Student: How does a binder grip a helical surface where greasy leucines and small alanines lie beside polar glutamines? My target is a helicase-associated domain-containing protein from Streptomyces, and my binder is a nanobody, numbered sequentially along its chain.

Target: MKGSGPFLRGLAALQQYAQREGHVRVPRQWTEHLPTASTGAAGAAEGGGDVSAVRLGVWLSNTRQRRENLTGEQRQALAALGVDWAA

Starting nanobody: QVQLQESGGGLVQAGGSLRLSCATSTHLYSNAIIAWFRQAPGKEREFVAVLYPFTGNTDYANSVKNRFTISRDNAKNTVYLQMNSLKPEDTAVYYCAAGRRFRSKNVRDSIDNWGQGTQVTVSS

In silico complex, binder last:
């Protein structure tokens, strides 16, 4: 799926959360930690913060608020993960 | 529904290797989990391996860890199961499976499409 790095990183975090928790009802303040995989996202961490951390609850809330800006492909990816408002 | 087509099964001696292929539809499964299950005679179909969308994470049944590898070639819309160090107890019909919508952390619960299966026989 084509998308910006931050969106793809959010999808990855959400997939990891769903795989572990069995649902996508993410608490607003939840931070999800992705593996510090060797680097694919290292350039995306330009701000010097913890590149493994995604503020997933905030990300999902913001994505919902801005959902009219999502591409069809992005909406389909969220819907596939079980995000009800993306369907 | 789009068919999943497995290939690559056959007869192989213990210790040998096989690679199974699962042809998937183009982009219909780009957001899906893709998994392999197997069924030995008289047994229930059991989970073997899964490939998750977006992360590319994989997971394996304990009985096949470090011997089997699931992978994807997006250019060919094909998912593979590389099976190394095969044992007679790996003998089964192997099924490719896909789930286009997450339902639970149990992989089986998300599966909405099955292939027809390919026989793998490992002789001692």
């Amino acid at each position: 799926m084509k998308g910006s790095g931050p969106f793809l990183r959010g999808l990855a975090a959400l997939q990891q959360y769903a795989q572990r928790e069995g649902h996508v009802r993410v608490p607003r303040q939840w931070t999800e930690h992705l593996p510090t995989a060797s680097t694919g996202a290292a350039g995306a961490a330009e701000g010097g913060g913890d590149v493994s951390a995604v503020r997933l609850g905030v990300w999902l809330s913001n994505t919902r608020q801005r959902r009219e800006n999502l591409t069809g492909e992005q909406r389909q990816a969220l819907a596939a993960l079980g995000v009800d408002w993306a369907a | 529904q789009v068919q999943l087509q497995e290939s690559g099964g056959g007869l192989v001696q213990a210790g040998g290797s096989l690679r199974l292929s699962c042809a998937t539809s183009t982009h219909l499964y780009s957001n899906a989990i893709i998994a392999w299950f197997r069924q030995a005679p008289g047994k229930e179909r059991e989970f073997v391996a899964v490939l998750y969308p977006f992360t590319g994470n994989t997971d394996y049944a304990n009985s096949v860890k470090n011997r089997f590898t699931i992978s994807r070639d997006n250019a060919k819309n094909t998912v593979y199961l590389q099976m190394n160090s095969l044992k007679p107890e790996d003998t089964a019909v192997y099924y490719c499976a896909a789930g286009r919508r997450f339902r639970s952390k149990n992989v089986r619960d998300s599966i909405d499409n099955w292939g027809q299966g390919t026989q793998v026989t490992v002789s001692s």

Tutor: It has to cover nonpolar surface without stranding polar groups. Everything I say about binding comes from computed structures, not measurements. Each round is compared with the incumbent, the best design so far.

Student: Hypothetically, would p.Pro53Ile with p.Thr55Ala in CDR2 make binding worse or better?

Tutor: Much worse, by prediction. The binder's Pro53 grazes target Gln15, and its Thr55 rests against target Ala12 and Gln15. The variant has no reliable placement. Removing proline's backbone constraint while trimming threonine may unsettle the loop, but this round cannot separate the two.

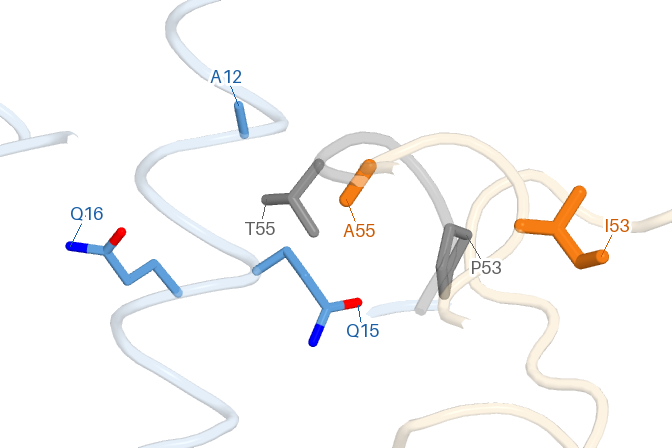
The p.Pro53Ile and p.Thr55Ala variant is overlaid on the incumbent's pose near target Ala12, Gln15 and Gln16, with old side chains gray, new ones orange and target residues blue. Dashes in these pictures mark polar contacts in a single prediction; only those that persist from model to model count as bonds in the text.

Student: If p.Phe102Gln and p.Arg103Tyr were made in CDR3, would binding suffer?

Tutor: Yes, predicted binding suffers badly. The binder's Phe102 lies against target Ala18, Gly22, His23 and Leu81 and hydrogen-bonds to Ala80, backbone to backbone. Its Arg103 only brushes target Gly22. No dependable complex emerges. Polar glutamine plausibly replaces the ring poorly, though tyrosine may share the blame.

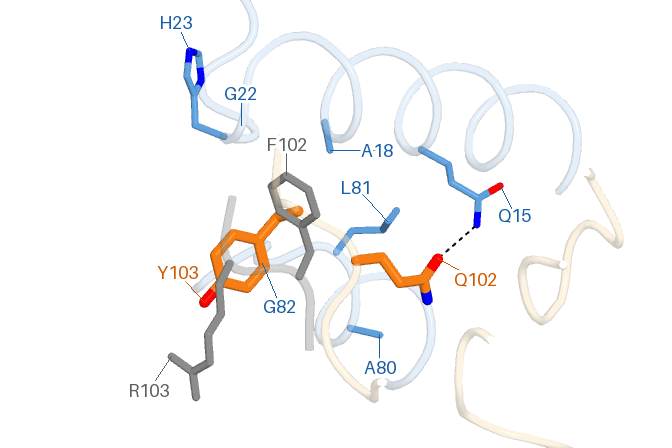
Substitutions p.Phe102Gln and p.Arg103Tyr are shown near target Ala18, Gly22, His23 and Leu81.

Student: Does the p.Thr55Val variant outperform the incumbent?

Tutor: No, it is predicted to underperform severely, with no settled binding mode. Valine keeps threonine's shape but swaps its hydroxyl for a methyl. Perhaps a branched side chain beside target Ala12 and Gln15 needs that polar group.

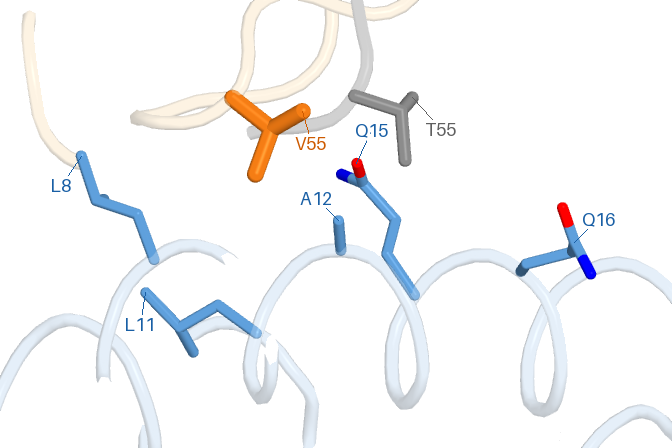
Substitution p.Thr55Val is shown with target Leu11, Ala12, Gln15 and Gln16.

Student: Would p.Arg103Lys make binding worse or better?

Tutor: Neither, in the prediction. Both side chains are positive and merely skim target Gly22. Elsewhere, binder Lys105 gains a hydrogen bond to the backbone of target Arg20, while binder Arg101 loses one to the backbone of target Ala79. The incumbent stays.

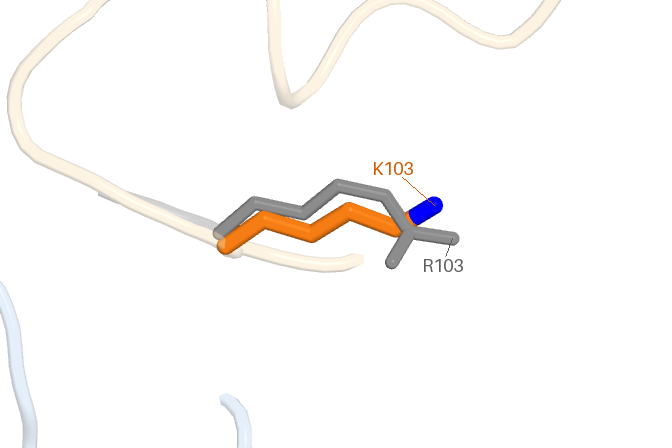
Substitution p.Arg103Lys is shown, with no target residue close enough to draw.

Student: Would binding suffer with p.Phe102Leu and p.Arg103Met?

Tutor: Yes, heavily, as modelled, and the variant's position becomes uncertain. Leucine is hydrophobic but may not span target Ala18 to Leu81 as a flat ring does. However, methionine also removes the charge at binder position 103, so either substitution could be responsible.

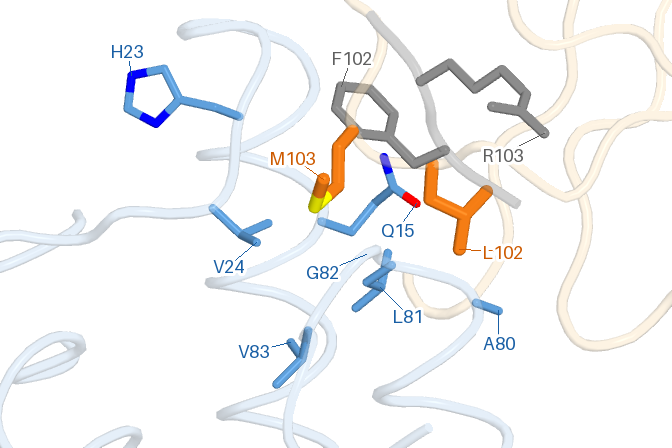
The p.Phe102Leu and p.Arg103Met variant is overlaid on the incumbent's pose near target His23, Ala80 and Leu81.

Student: Does p.Tyr52Lys with p.Arg101Tyr outperform the incumbent?

Tutor: No, it falls far behind in the prediction. In CDR2, Tyr52 leans on target Gln15 and Gln19. In CDR3, Arg101 forms a salt bridge with target Asp84, besides its bond to Ala79. Flexible lysine lacks a ring to lay against amides, and tyrosine lacks the charge. Either loss might explain why no convincing complex forms.

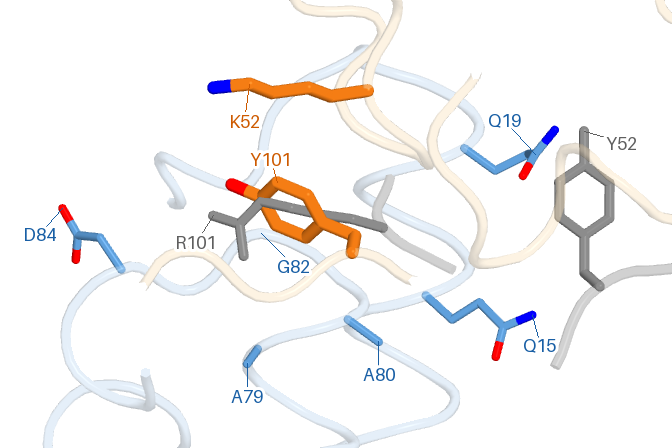
Substitutions p.Tyr52Lys and p.Arg101Tyr are shown with target Gln15, Gln19, Ala79 and Asp84.

Student: Hypothetically, is p.Phe54Met worse or better for binding?

Tutor: Far worse, computationally, with no trustworthy placement. The binder's Phe54, in CDR2, nestles among target Met1, Leu11, Ala77 and Leu81. Methionine is greasy too, so I infer that this patch prefers a broad, rigid ring to a thin, flexible chain.

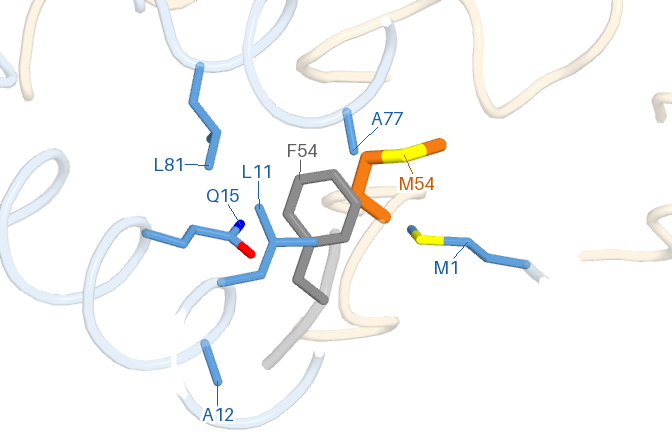
Substitution p.Phe54Met is shown among target Met1, Leu11, Ala77 and Leu81.

Student: If p.Lys105Thr were made, would binding suffer?

Tutor: Yes, predicted binding drops sharply, and the fit becomes unreliable. Lys105, in CDR3, lies against target Gly22. Threonine lacks its reach and its charge, which may suit nearby target Glu21, although such a modest contact hardly explains so large a loss.

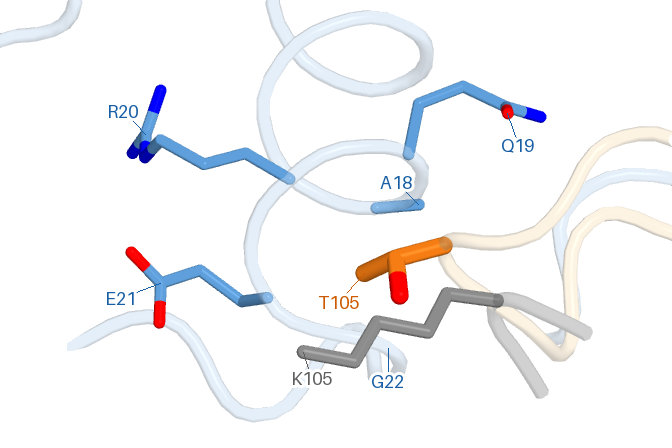
Substitution p.Lys105Thr is shown beside target Gln19, Arg20, Glu21 and Gly22.

Student: Does p.Asn31Phe in CDR1 outperform the incumbent?

Tutor: No, it is expected to do far worse. The binder's Asn31 touches target Ala77, and with phenylalanine no clear arrangement emerges. The ring may be too bulky there, or the loop may need the polar amide.

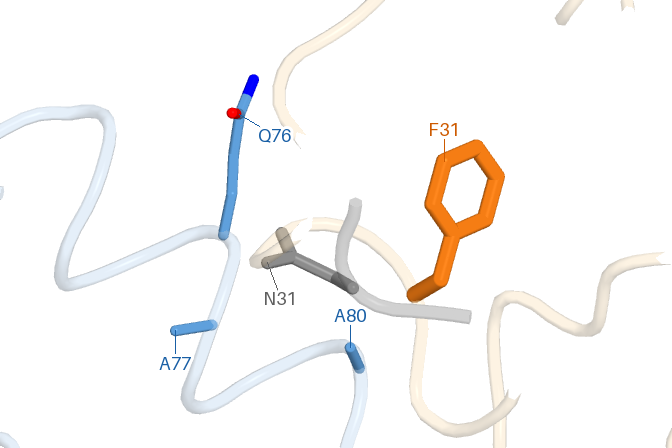
Substitution p.Asn31Phe is shown near target Gln76, Ala77 and Ala80.

Student: Would p.Ala32Val with p.Pro53Ile make binding worse or better?

Tutor: Much better, by prediction, and this becomes the incumbent. In CDR1, Ala32 has no steady target contact, whereas Val32 presses against target Ala80 and Leu81 and hydrogen-bonds through its backbone to Gln15. Binder Ile53, like the proline, only grazes that glutamine. The backbones of binder Phe54 and Thr55 also gain bonds to Gln15, and Thr55 reaches target Gln16.

Meanwhile, binder Asn31 leaves target Ala77, and binder Arg101 loses both its Ala79 bond and its Asp84 salt bridge. Added nonpolar contact and a better-satisfied Gln15 apparently outweigh those losses, though this round credits only the pair.

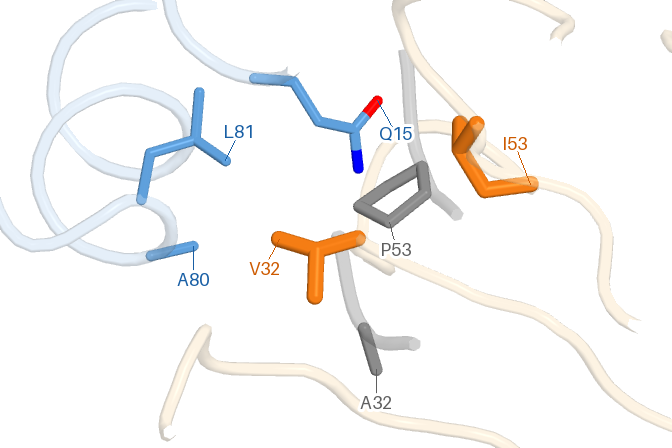
Substitutions p.Ala32Val and p.Pro53Ile are shown with target Gln15, Ala80 and Leu81.

Student: From there, would binding suffer with p.Arg101Ile and p.Phe102Trp?

Tutor: Yes, greatly, in the model, which cannot place the variant with confidence. Binder Arg101 now just brushes target Ala80, while binder Phe102 still covers target Ala18, Gly22 and Leu81. Tryptophan may overfill that space, or branched isoleucine may disturb CDR3.

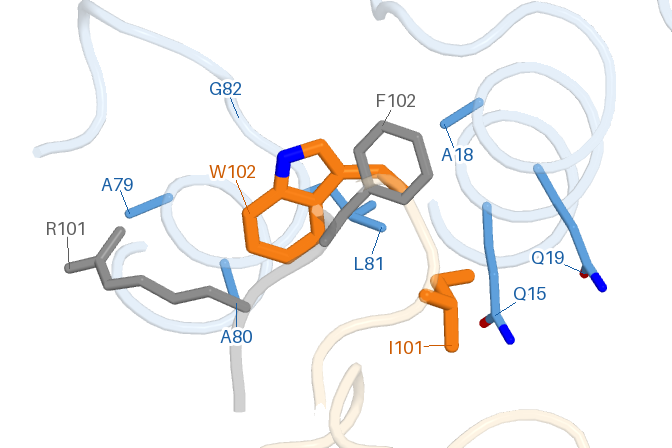
Substitutions p.Arg101Ile and p.Phe102Trp are shown near target Ala18, Ala80 and Leu81.

Student: Does p.Phe54Tyr outperform the incumbent?

Tutor: No, they are predicted to perform alike, so phenylalanine stays. Tyrosine keeps the contacts with target Leu11, Gln15 and Leu81 and the backbone bond to Gln15, but loses Ala77. Binder Thr55 trades its packing for a hydrogen bond to target Ala12's backbone, and binder Asn57 bonds to target Gln16. Set beside methionine, this suggests the ring is what matters.

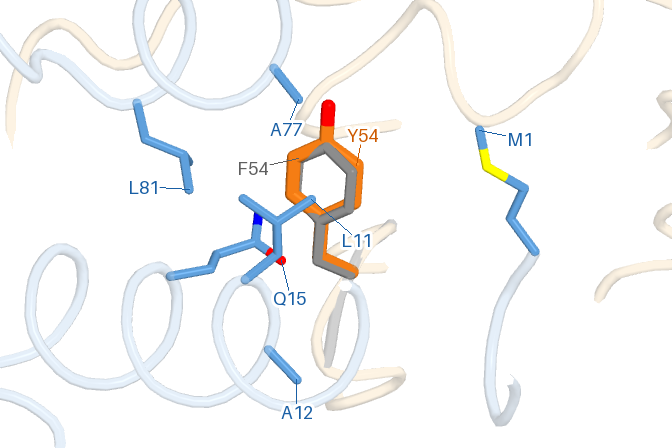
Substitution p.Phe54Tyr is shown among target Leu11, Gln15, Ala77 and Leu81.

Student: Hypothetically, would p.Ile53Ala with p.Arg101Val make binding worse or better?

Tutor: Much worse, as computed, with no credible complex. Binder Ile53 and Arg101 make only glancing contact with target Gln15 and Ala80, respectively, so the contacts do not explain it. Either residue might help shape its loop.

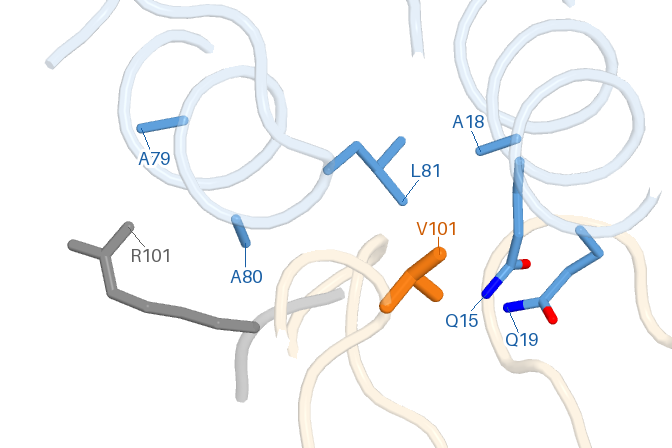
Substitution p.Arg101Val is shown near target Ala79, Ala80 and Leu81, with the variant overlaid on the incumbent's pose.

Student: If p.Tyr52Gln and p.Arg101Val were made, would binding suffer?

Tutor: Yes, the predicted loss is large, and the placement is again uncertain. Glutamine removes the binder's ring from target Gln15 and Gln19. But valine at binder position 101 also appears in the previous round, so I cannot pin this on losing Tyr52.

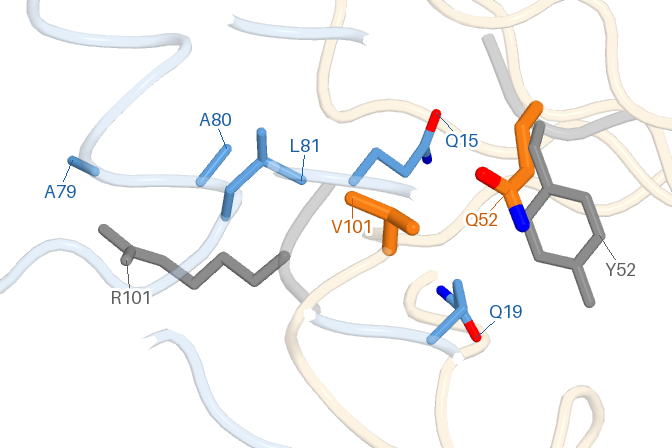
The p.Tyr52Gln and p.Arg101Val variant is overlaid on the incumbent's pose near target Gln15, Gln19 and Ala80.

Student: Does p.Thr55Ala alone outperform the incumbent?

Tutor: Yes, it is predicted to outperform, and it takes over. Binder Ala55 gives up threonine's contacts with target Ala12 and Gln16 but still touches Gln15 and keeps the backbone bond to it. Binder Ile53 gains its own backbone bond to Gln15, using an NH that proline would lack, and binder Asn57 bonds to target Gln19. The smaller side chain may let CDR2 settle closer.

This design differs from the first round's variant only by p.Ala32Val. That isolates Val32 as decisive in this background, and shows how much a substitution depends on its company.

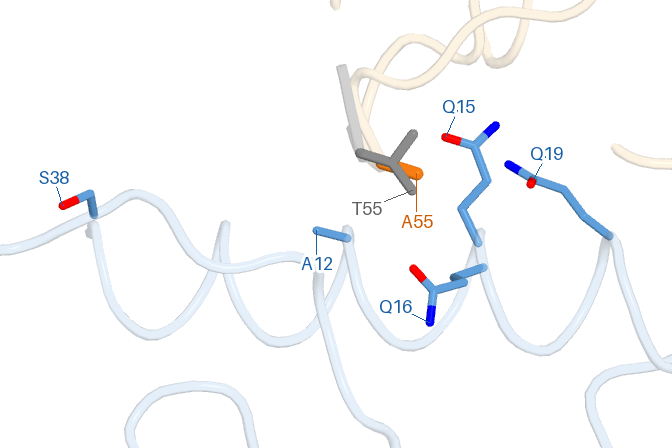
Substitution p.Thr55Ala is shown with target Ala12, Gln15, Gln16 and Gln19.

Student: Would p.Tyr29Phe with p.Arg101Lys make binding worse or better?

Tutor: Neither, by prediction, so the incumbent stays. In CDR1, Tyr29 skims target Met1 and Leu8, while Phe29 sits more firmly against Met1. Binder Lys101 brushes target Ala80 as arginine does. Both substitutions are conservative and peripheral, which probably explains the tolerance.

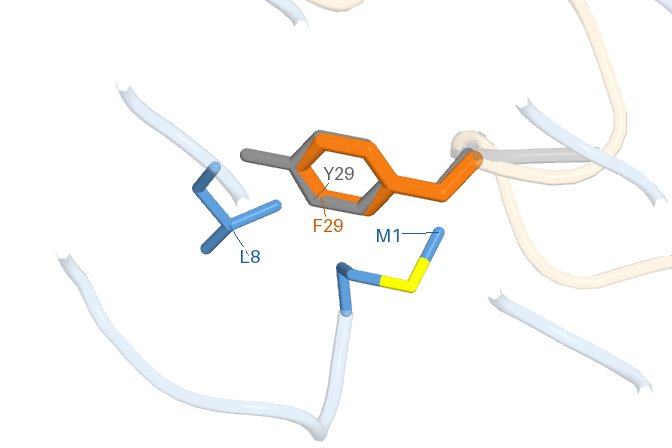
Substitution p.Tyr29Phe is shown near target Met1 and Leu8.

Student: Which design is best overall?

Tutor: The one carrying p.Ala32Val, p.Pro53Ile and p.Thr55Ala. Its interface is confidently modelled, and its predicted binding is far better than the starting nanobody's.

Best design: QVQLQESGGGLVQAGGSLRLSCATSTHLYSNVIIAWFRQAPGKEREFVAVLYIFAGNTDYANSVKNRFTISRDNAKNTVYLQMNSLKPEDTAVYYCAAGRRFRSKNVRDSIDNWGQGTQVTVSS

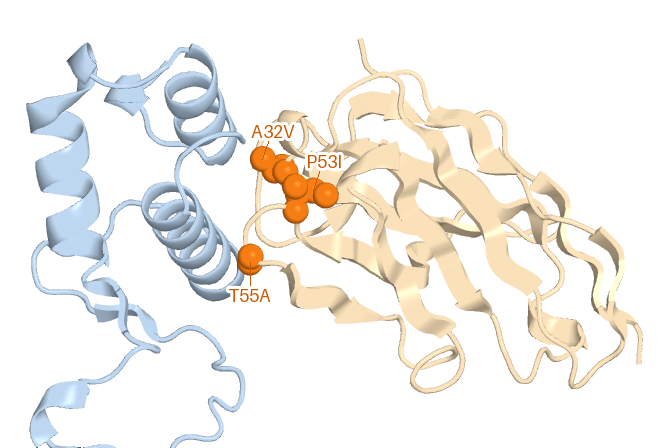
The whole final complex is shown, target pale blue and binder pale orange, with the side chains changed by p.Ala32Val, p.Pro53Ile and p.Thr55Ala as orange spheres.

Student: So what does this target want from a binder?

Tutor: The predictions favor surrounding target Gln15 with backbone hydrogen bonds, from binder Val32, Ile53, Phe54 and Ala55, while covering the nonpolar surface beside it. That means valine at binder position 32 against target Ala80 and Leu81, phenylalanine or tyrosine at 54 against Leu11 and Leu81, and small alanine at 55 once Val32 and Ile53 are present.

They also favor keeping binder Phe102 over target Ala18, Gly22 and Leu81, binder Tyr52 and Asn57 at target Gln19, and long, positive side chains at binder positions 101, 103 and 105. The evidence for 52, 101 and 102 comes from paired substitutions and is less certain, and Asn57 is never varied.

Avoid methionine at binder position 54, and be wary of phenylalanine at 31, valine at 55 and threonine at 105, all of which fare badly in the starting design. Here, the predictions favor snug nonpolar packing and a well-satisfied glutamine even at the cost of a salt bridge.